# Side-chain edits in a minibinder against a Zooshikellaceae helicase

The target was a helicase from Zooshikellaceae.

Target sequence: MKFRFLLWMMGFLMARASKKEQKMREKIADKQLSFQIKTRDGHVARHFIVSNGLIKSHAGECETPAFTLEFADPNTGFTTFTAANAQEAFMKAIQKQTLRITGDTKEVMWFQGLTKYWMPKGKKKQS

Starting binder sequence: SILKRIIIRKLGRIADIIEELIDISVDMIEEIEEKGGDSEEGKKEKKELDEILDILYDLAFIVFDLMMKVLDAPD

Structure prediction before any mutation:
């Protein structure tokens, strides 16, 4: 449930950052690709289209994503993206096979490199 | 709870409307840029649309934050 809305909000966070963050604009200026994030059962899915220096998103899967991030379930997806140390959380999810990545690894690395530009500053885990 | 589910559904409809307005605003900016947005009229129109987009992104975040609070609330 929360994961569906998080993916929806991520689309807008990235779109806003593509307008306002110079380093984000530089990294997307020449990109032409789509990618998707989904759950294993397909009930939560969103795809993102990067073109012309802009990022847009739409509900559902797309036919030819450059890569797919597939989570075992919505809670795993939400926890992974909202973790205080996102890189550590992604690595743990891959090791546990609760996150499976398919497609172009270079584009996945490109996507991970954007996180610091669009992620909200105030989303820190409290102890 | 039934009330919690109703609230989430209504917020989802608001989110859909916000998304539609954002899409329209982005499309309008793209059209201005294609028609030579370097004119004074084009620059003014793009600035107004950018201001609308900023407000729409803020609204989207408010709706998202509200959804999270409702989902975390006790029944």
């Amino acid at each position: 449930m929360k994961f569906r809305f998080l993916l929806w909000m991520m689309g807008f966070l990235m779109a806003r950052a593509s307008k306002k963050e110079q380093k984000m604009r530089e990294k997307i200026a020449d990109k032409q690709l789509s990618f998707q994030i989904k759950t294993r059962d397909g009930h939560v899915a969103r795809h993102f289209i990067v073109s012309n220096g802009l990022i847009k998103s739409h509900a559902g899967e797309c036919e030819t994503p450059a890569f797919t991030l597939e989570f075992a379930d919505p809670n795993t997806g939400f926890t992974t993206f909202t973790a205080a140390n996102a890189q550590e959380a992604f690595m743990k999810a891959i090791q546990k096979q609760t996150l499976r990545i398919t497609g172009d690894t270079k584009e996945v690395m490109w996507f991970q490199g954007l996180t610091k530009y669009w992620m909200p500053k105030g989303k820190k885990k409290q102890s | 709870s039934i009330l919690k589910r109703i609230i989430i559904r209504k917020l989802g409809r608001i989110a859909d409307i916000i998304e539609e307005l954002i899409d329209i605003s982005v499309d309008m900016i793209e059209e201005i840029e294609e028609k030579g947005g370097d004119s004074e009229e084009g620059k003014k129109e793009k600035k107004e649309l950018d201001e609308i987009l900023d407000i729409l992104y803020d609204l989207a975040f408010i709706v998202f934050d509200l959804m999270m609070k409702v989902l975390d609330a006790p029944d």

Every structure and binding outcome described here came from computation, and none was measured.

## 1. Ala15 to Ser, Glu19 to Lys, Ala60 to Leu and Phe64 to Tyr

The predicted affinity conferred by these four edits fell far below that of the starting design, which remained the incumbent. The mutant could not be placed reliably on the target. Beforehand, the binder's Ala15, Ala60 and Phe64 had lain against the target helix bearing Phe5, Trp8 and Phe12, and its Glu19 had paired with target Arg46. Lysine may have repelled that arginine, or leucine crowded the helix, but no single cause was isolated.

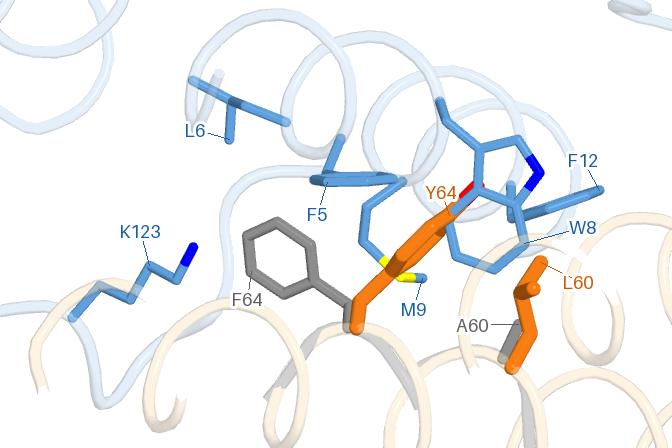
Phe64 to Tyr and Ala60 to Leu are laid onto the earlier pose, with old side chains gray, new ones orange, and target residues including Phe5, Trp8, Met9 and Phe12 blue. The close-ups each come from a single predicted structure, whose polar contacts are dashed; the description keeps to bonds found in a majority of the models.

## 2. Ile18 to Leu

For predicted binding, Ile18 to Leu was beneficial, and the mutant became the incumbent. Neither side chain, on the binder's first helix, made a lasting contact with the target, so the contacts did not explain the gain. Leucine's greater preference for helices may have helped.

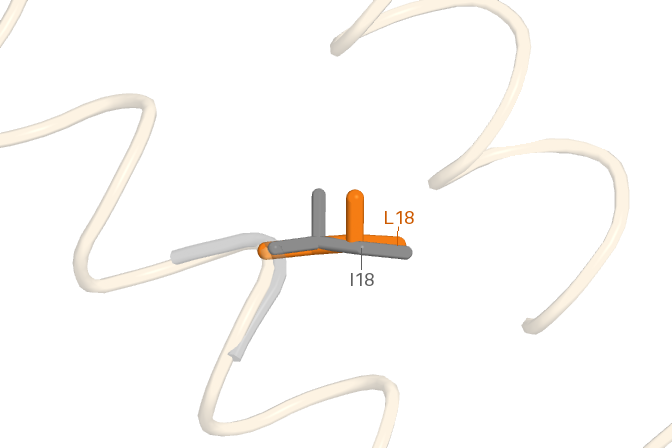
Ile18 to Leu is shown with no target residue near enough to draw.

## 3. Glu19 to Arg, Asp23 to Ser, Asp27 to Glu and Asp50 to Ser

With these edits present, the binder's modelled hold loosened greatly, and no dependable bound arrangement emerged. Its Glu19, Asp27 and Asp50 had formed salt bridges with target Arg46, Lys56 and Lys19, respectively, while Asp23 had only grazed target His58. Removing negative charge opposite such a basic surface probably hurt, although each edit's share was unknown.

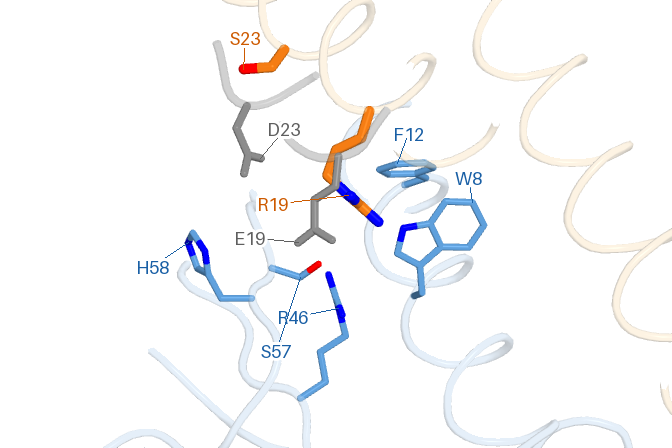
Glu19 to Arg and Asp23 to Ser appear with target Trp8, Phe12, Arg46, Ser57 and His58.

## 4. Val26 to Asp

The computed affinity conferred by Val26 to Asp trailed that of the incumbent. The first-helix valine had brushed target Leu54 and Lys56, whereas aspartate formed a salt bridge with target Lys19. Other contacts appeared, including a hydrogen bond from binder Tyr57 to that lysine, but binder Glu19 lost its hydrogen bond to target Trp8 and binder Glu30 left target Leu54. The rearrangement apparently cost more than the new contacts returned.

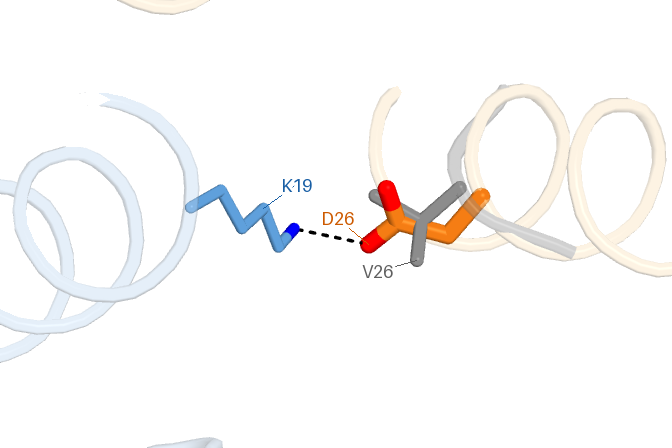
Val26 to Asp is shown beside target Lys19, with the old binder laid onto the new pose.

## 5. Leu71 to Met

For predicted binding, Leu71 to Met was essentially neutral, and the incumbent was retained. Near the end of the second helix, methionine kept leucine's contacts with target Met1 and Lys2 and also reached Phe5. Elsewhere, binder Asp27 lost its salt bridge to target Lys56. These changes may have offset each other, or each may have mattered little.

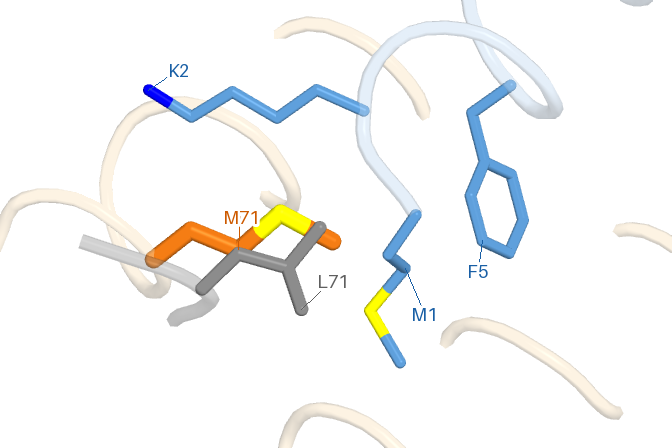
Leu71 to Met appears with target Met1, Lys2 and Phe5.

## 6. Ala15 to Glu, Asp23 to Gln, Phe64 to Lys and Leu71 to Ile

Once these edits were made, the binder's predicted grip weakened sharply, and its position on the target became uncertain. Ala15 had rested on target Trp8, and Phe64 on target Phe5, Leu6 and Met9. Burying charges against these nonpolar groups would carry a penalty for shedding water. That was a plausible cause, though the edits near target His58 and Met1 could also have contributed.

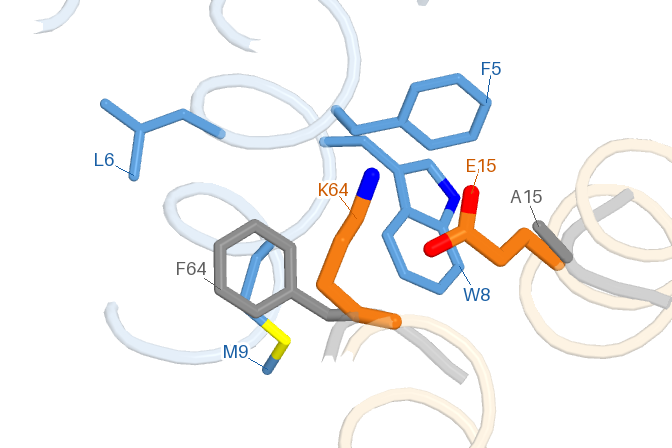
Phe64 to Lys and Ala15 to Glu are laid onto the earlier pose beside target Phe5, Leu6, Trp8 and Met9.

## 7. Val26 to Asp, Lys44 to Arg, Phe64 to Gly and Met67 to Ala

The affinity expected from these edits fell short of the incumbent's. Glycine gave up the packing of Phe64 and only skimmed target Trp8 and Met9, while Ala67 still met target Phe5 and position 44 made no stable contact. Asp26 again paired with target Lys19, and binder Asp27 and Glu30 lost their salt bridges to target Lys56. Because Val26 to Asp had been unfavorable alone, the decline could not simply be assigned to the missing ring.

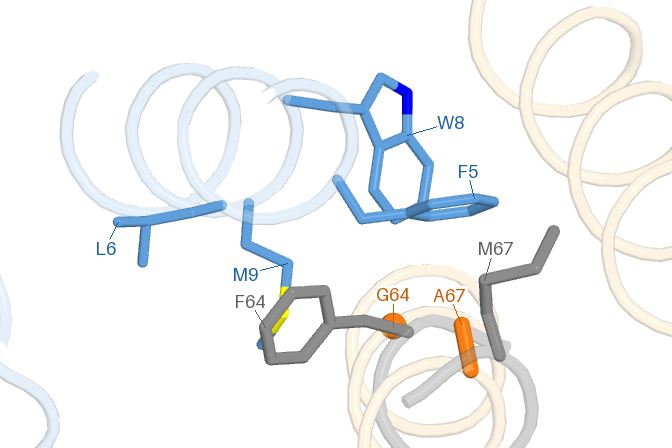
Phe64 to Gly and Met67 to Ala appear with target Phe5, Leu6, Trp8 and Met9.

## 8. Asp72 to Trp

For modelled binding, Asp72 to Trp was severely detrimental. The aspartate, near the binder's C terminus, had formed a salt bridge with target Lys2, and with tryptophan no convincing complex was obtained. Loss of the charge pair, the bulk of the indole ring, or both could have been responsible.

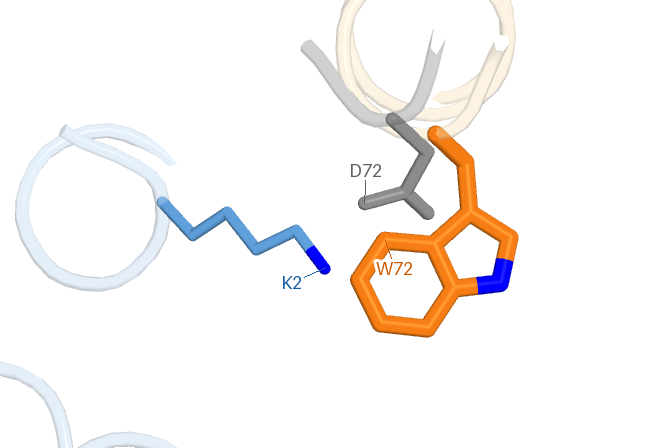
Asp72 to Trp is laid onto the earlier pose beside target Lys2.

## 9. Ala15 to Leu, Ile22 to Leu, Val26 to Phe and Phe64 to Gln

With these edits in place, the binder's computed hold slackened greatly, leaving no well-defined binding mode. Ala15 and Ile22 had sat against target Trp8 and Phe12, respectively. Larger side chains at binder positions 15 and 26 may have prevented a close approach, while glutamine offered a polar amide where Phe64 had covered target Phe5, Leu6 and Met9. These effects could not be separated.

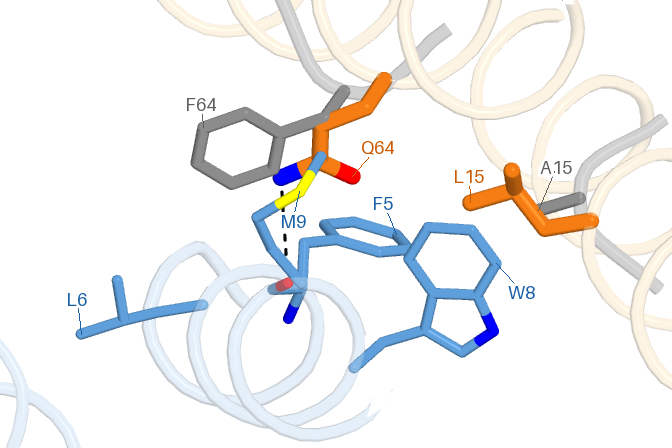
Phe64 to Gln and Ala15 to Leu appear with target Phe5, Leu6, Trp8 and Met9.

## 10. Asp27 to Tyr

The predicted affinity conferred by Asp27 to Tyr roughly equalled that of the incumbent, and the edit was not kept. The salt bridge from this first-helix position to target Lys56 disappeared, and tyrosine found no consistent partner. Binder Glu30 also lost its packing against target Leu54, while binder Asp58 gained a salt bridge with target Arg16. The original charge pair thus seemed dispensable, or at least replaceable.

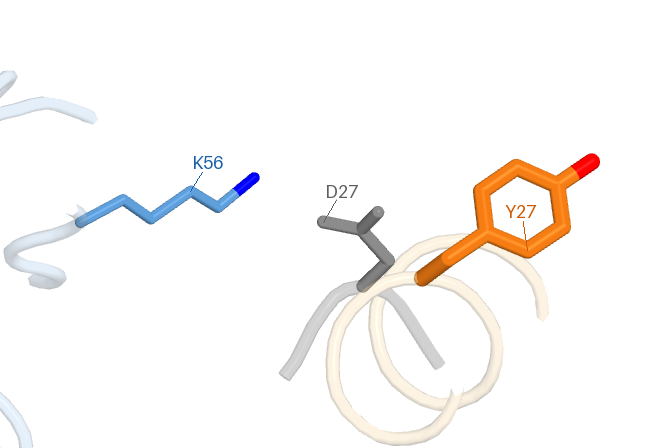
Asp27 to Tyr is shown beside target Lys56.

## 11. Glu19 to Ile

For computed binding, Glu19 to Ile was highly detrimental, and the mutant had no reliable placement. The first-helix glutamate had hydrogen-bonded to target Trp8, lain against Phe12 and formed a salt bridge with Arg46. Isoleucine could supply neither polar interaction. This single edit suggested that losing Glu19 might have sufficed to explain mutants 1 and 3.

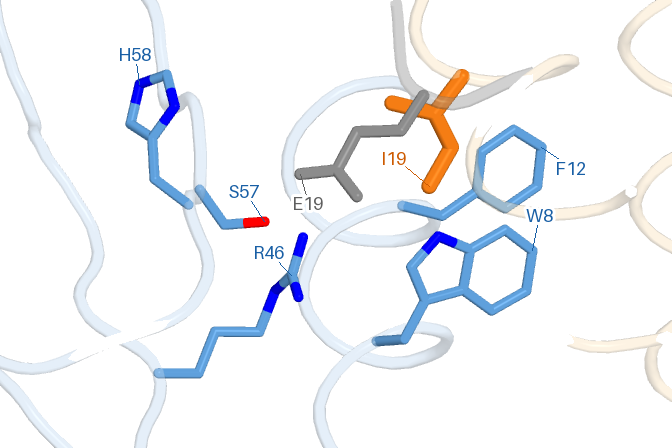
Glu19 to Ile appears with target Trp8, Phe12, Arg46, Ser57 and His58.

## 12. Ala15 to Asp, Glu19 to Ser, Asp54 to Tyr and Leu71 to Tyr

When these edits were present, the binder's predicted hold loosened drastically, and the bound geometry was unresolved. The mutant lacked the acids that had paired with target Arg46 and Lys20. It also carried a charge where alanine had met target Trp8, and a ring where leucine had met target Met1 and Lys2. Loss of binder Glu19 was a likely contributor, though perhaps not the only one.

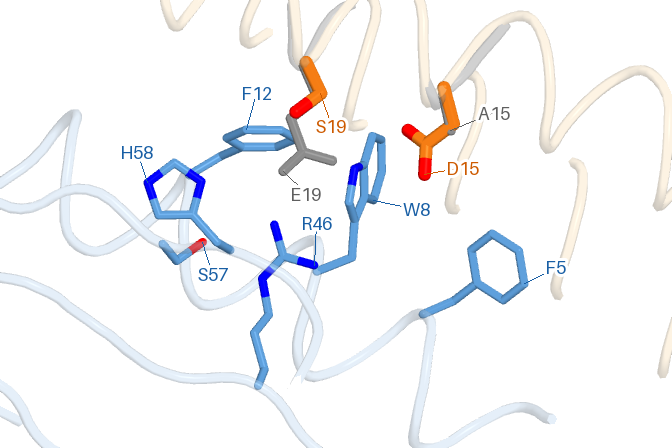
Glu19 to Ser and Ala15 to Asp are laid onto the earlier pose near target Phe5, Trp8, Phe12 and Arg46.

## 13. Asp50 to Tyr

The modelled affinity conferred by Asp50 to Tyr lagged far behind that of the incumbent. On the second helix, the salt bridge to target Lys19 gave way to packing and a backbone hydrogen bond with the same lysine. Since contact persisted, the result suggested that the negative charge was what mattered here.

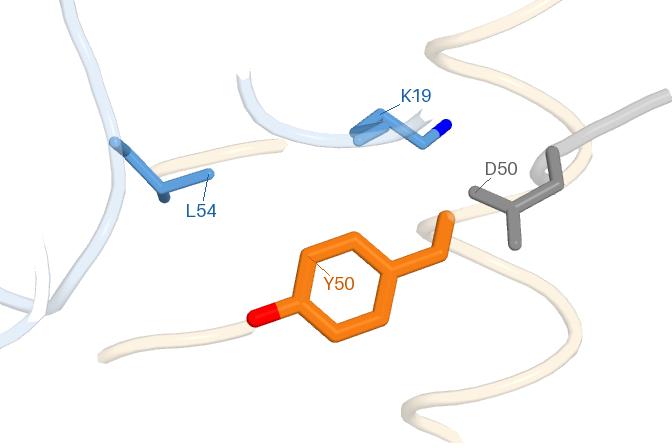
Asp50 to Tyr appears with target Lys19 and Leu54.

## 14. Met68 to Ile

For predicted binding, Met68 to Ile was detrimental. Both side chains reached from the second helix to target Lys2 and Phe78, so a change of partners did not explain the loss. Flexible, unbranched methionine may have fitted this surface more closely than the shorter, branched isoleucine.

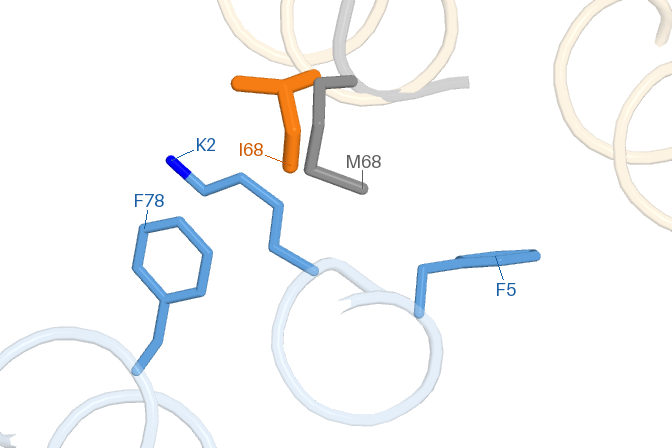
Met68 to Ile is shown with target Lys2, Phe5 and Phe78.

## 15. Phe61 to Tyr

With Phe61 to Tyr present, the binder's computed hold tightened greatly, and this mutant, still carrying Leu18, became the incumbent. Tyrosine lay against target Met9 as phenylalanine had. The new contacts arose nearby on the second helix, where Asp54 and Asp58 gained salt bridges to target Arg16 and Ala60 met target Met9. The added hydroxyl had no evident partner, so it may have acted indirectly by altering how the helix was seated.

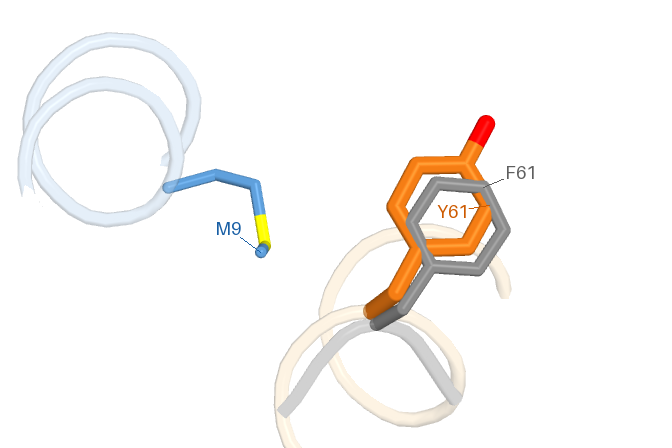
Phe61 to Tyr is shown beside target Met9.

## 16. Ile22 to Ala, Asp23 to His, Tyr61 to Phe and Met67 to Ala

The predicted affinity conferred by these edits exceeded that of the incumbent, and all four were carried forward. Whereas Asp23 had lacked a regular partner, His23 lay against target Lys56 and His58 and hydrogen-bonded to the backbone of Ser57. The restored Phe61 touched target Leu13 and Arg16 as well as Met9, and Ala22 and Ala67 preserved contact with target Phe12 and Phe5, respectively.

Elsewhere, binder Leu11 reached target Phe5, while target Trp8 gained packing from binder Leu18 and a hydrogen bond with the backbone of binder Ala15. Binder Glu19 lost its contacts with target Trp8 and Phe12, and binder Asp54 its bridge to target Arg16. The smaller alanines may have let the helices settle closer, but no edit could be credited alone, nor was phenylalanine shown to be preferable to tyrosine.

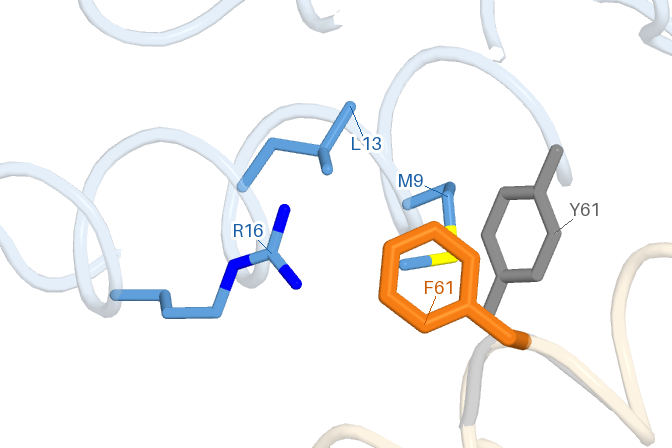
Tyr61 to Phe appears with target Met9, Leu13 and Arg16.

## 17. Ile14 to Met

For modelled binding, Ile14 to Met was about neutral, and the incumbent stood. Neither residue at this first-helix position engaged the target consistently, which probably explained why exchanging one nonpolar side chain for another mattered little.

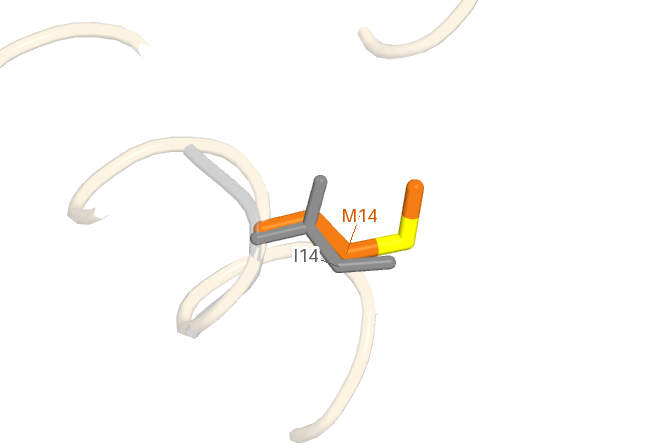
Ile14 to Met is shown with no target residue close enough to draw.

## 18. Leu53 to Lys

Once Leu53 to Lys was introduced, the binder's predicted hold weakened severely, and no trustworthy complex remained. The second-helix leucine had rested against target Lys19. Lysine would have set one positive charge beside another, possibly also disturbing the salt bridge between binder Asp50 and that same target residue.

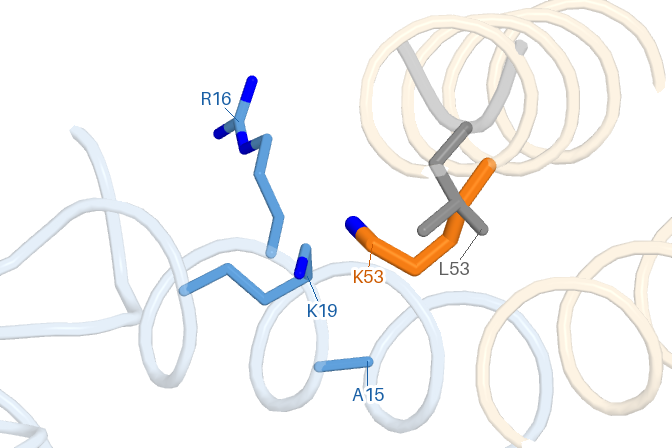
Leu53 to Lys is laid onto the earlier pose beside target Ala15, Arg16 and Lys19.

## The final design and the target's preferences

Mutant 16 was the best design overall, with predicted binding far better than that of the start and a confidently modelled interface. Its net edits were Ile18 to Leu, Ile22 to Ala, Asp23 to His and Met67 to Ala.

Final binder sequence: SILKRIIIRKLGRIADILEELAHISVDMIEEIEEKGGDSEEGKKEKKELDEILDILYDLAFIVFDLAMKVLDAPD

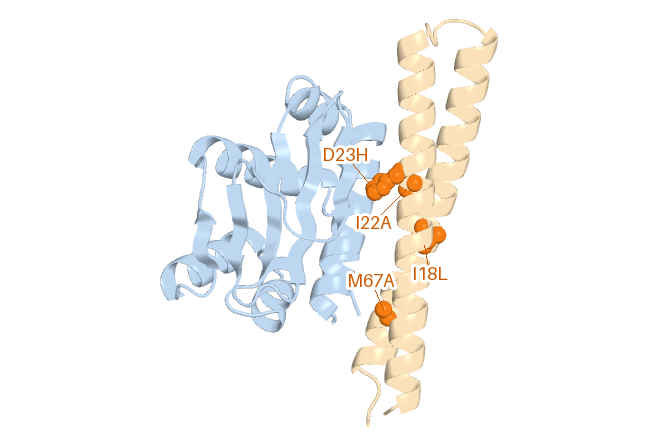
The final complex is shown with the target pale blue, the binder pale orange, and side chains that differ from the start as orange spheres.

The predictions favored a nonpolar binder face over the target's N-terminal helix, especially its Phe5, Trp8, Met9 and Phe12. Alanines at binder positions 15, 22, 60 and 67 accommodated the target's aromatic rings, while the binder's Leu11, Leu18, Tyr57 and Phe64 supplied larger packing surfaces. Position 61 carried an aromatic ring, with tyrosine far ahead in the only isolated comparison, although the best design had phenylalanine. Leucine was preferred to isoleucine at 18, methionine to isoleucine at 68, and either leucine or methionine served at 71.

Around this face, the predictions favored acids opposite the target's basic residues: binder Glu19 for target Arg46, Asp50 for target Lys19, and Asp72 for target Lys2. The best design also paired Asp54 with target Lys20 and laid His23 along the target strand from Lys56 to His58, though neither was tested alone. Binder positions 14 and 27 tolerated the single edits tried.

The changes to avoid, on these predictions, were loss of the acid at binder position 19, 50 or 72, a positive charge in place of Leu53, and an extra acid in place of Val26. Replacing binder Ala15 or Phe64 also looked unfavorable, although that evidence came entirely from combined edits.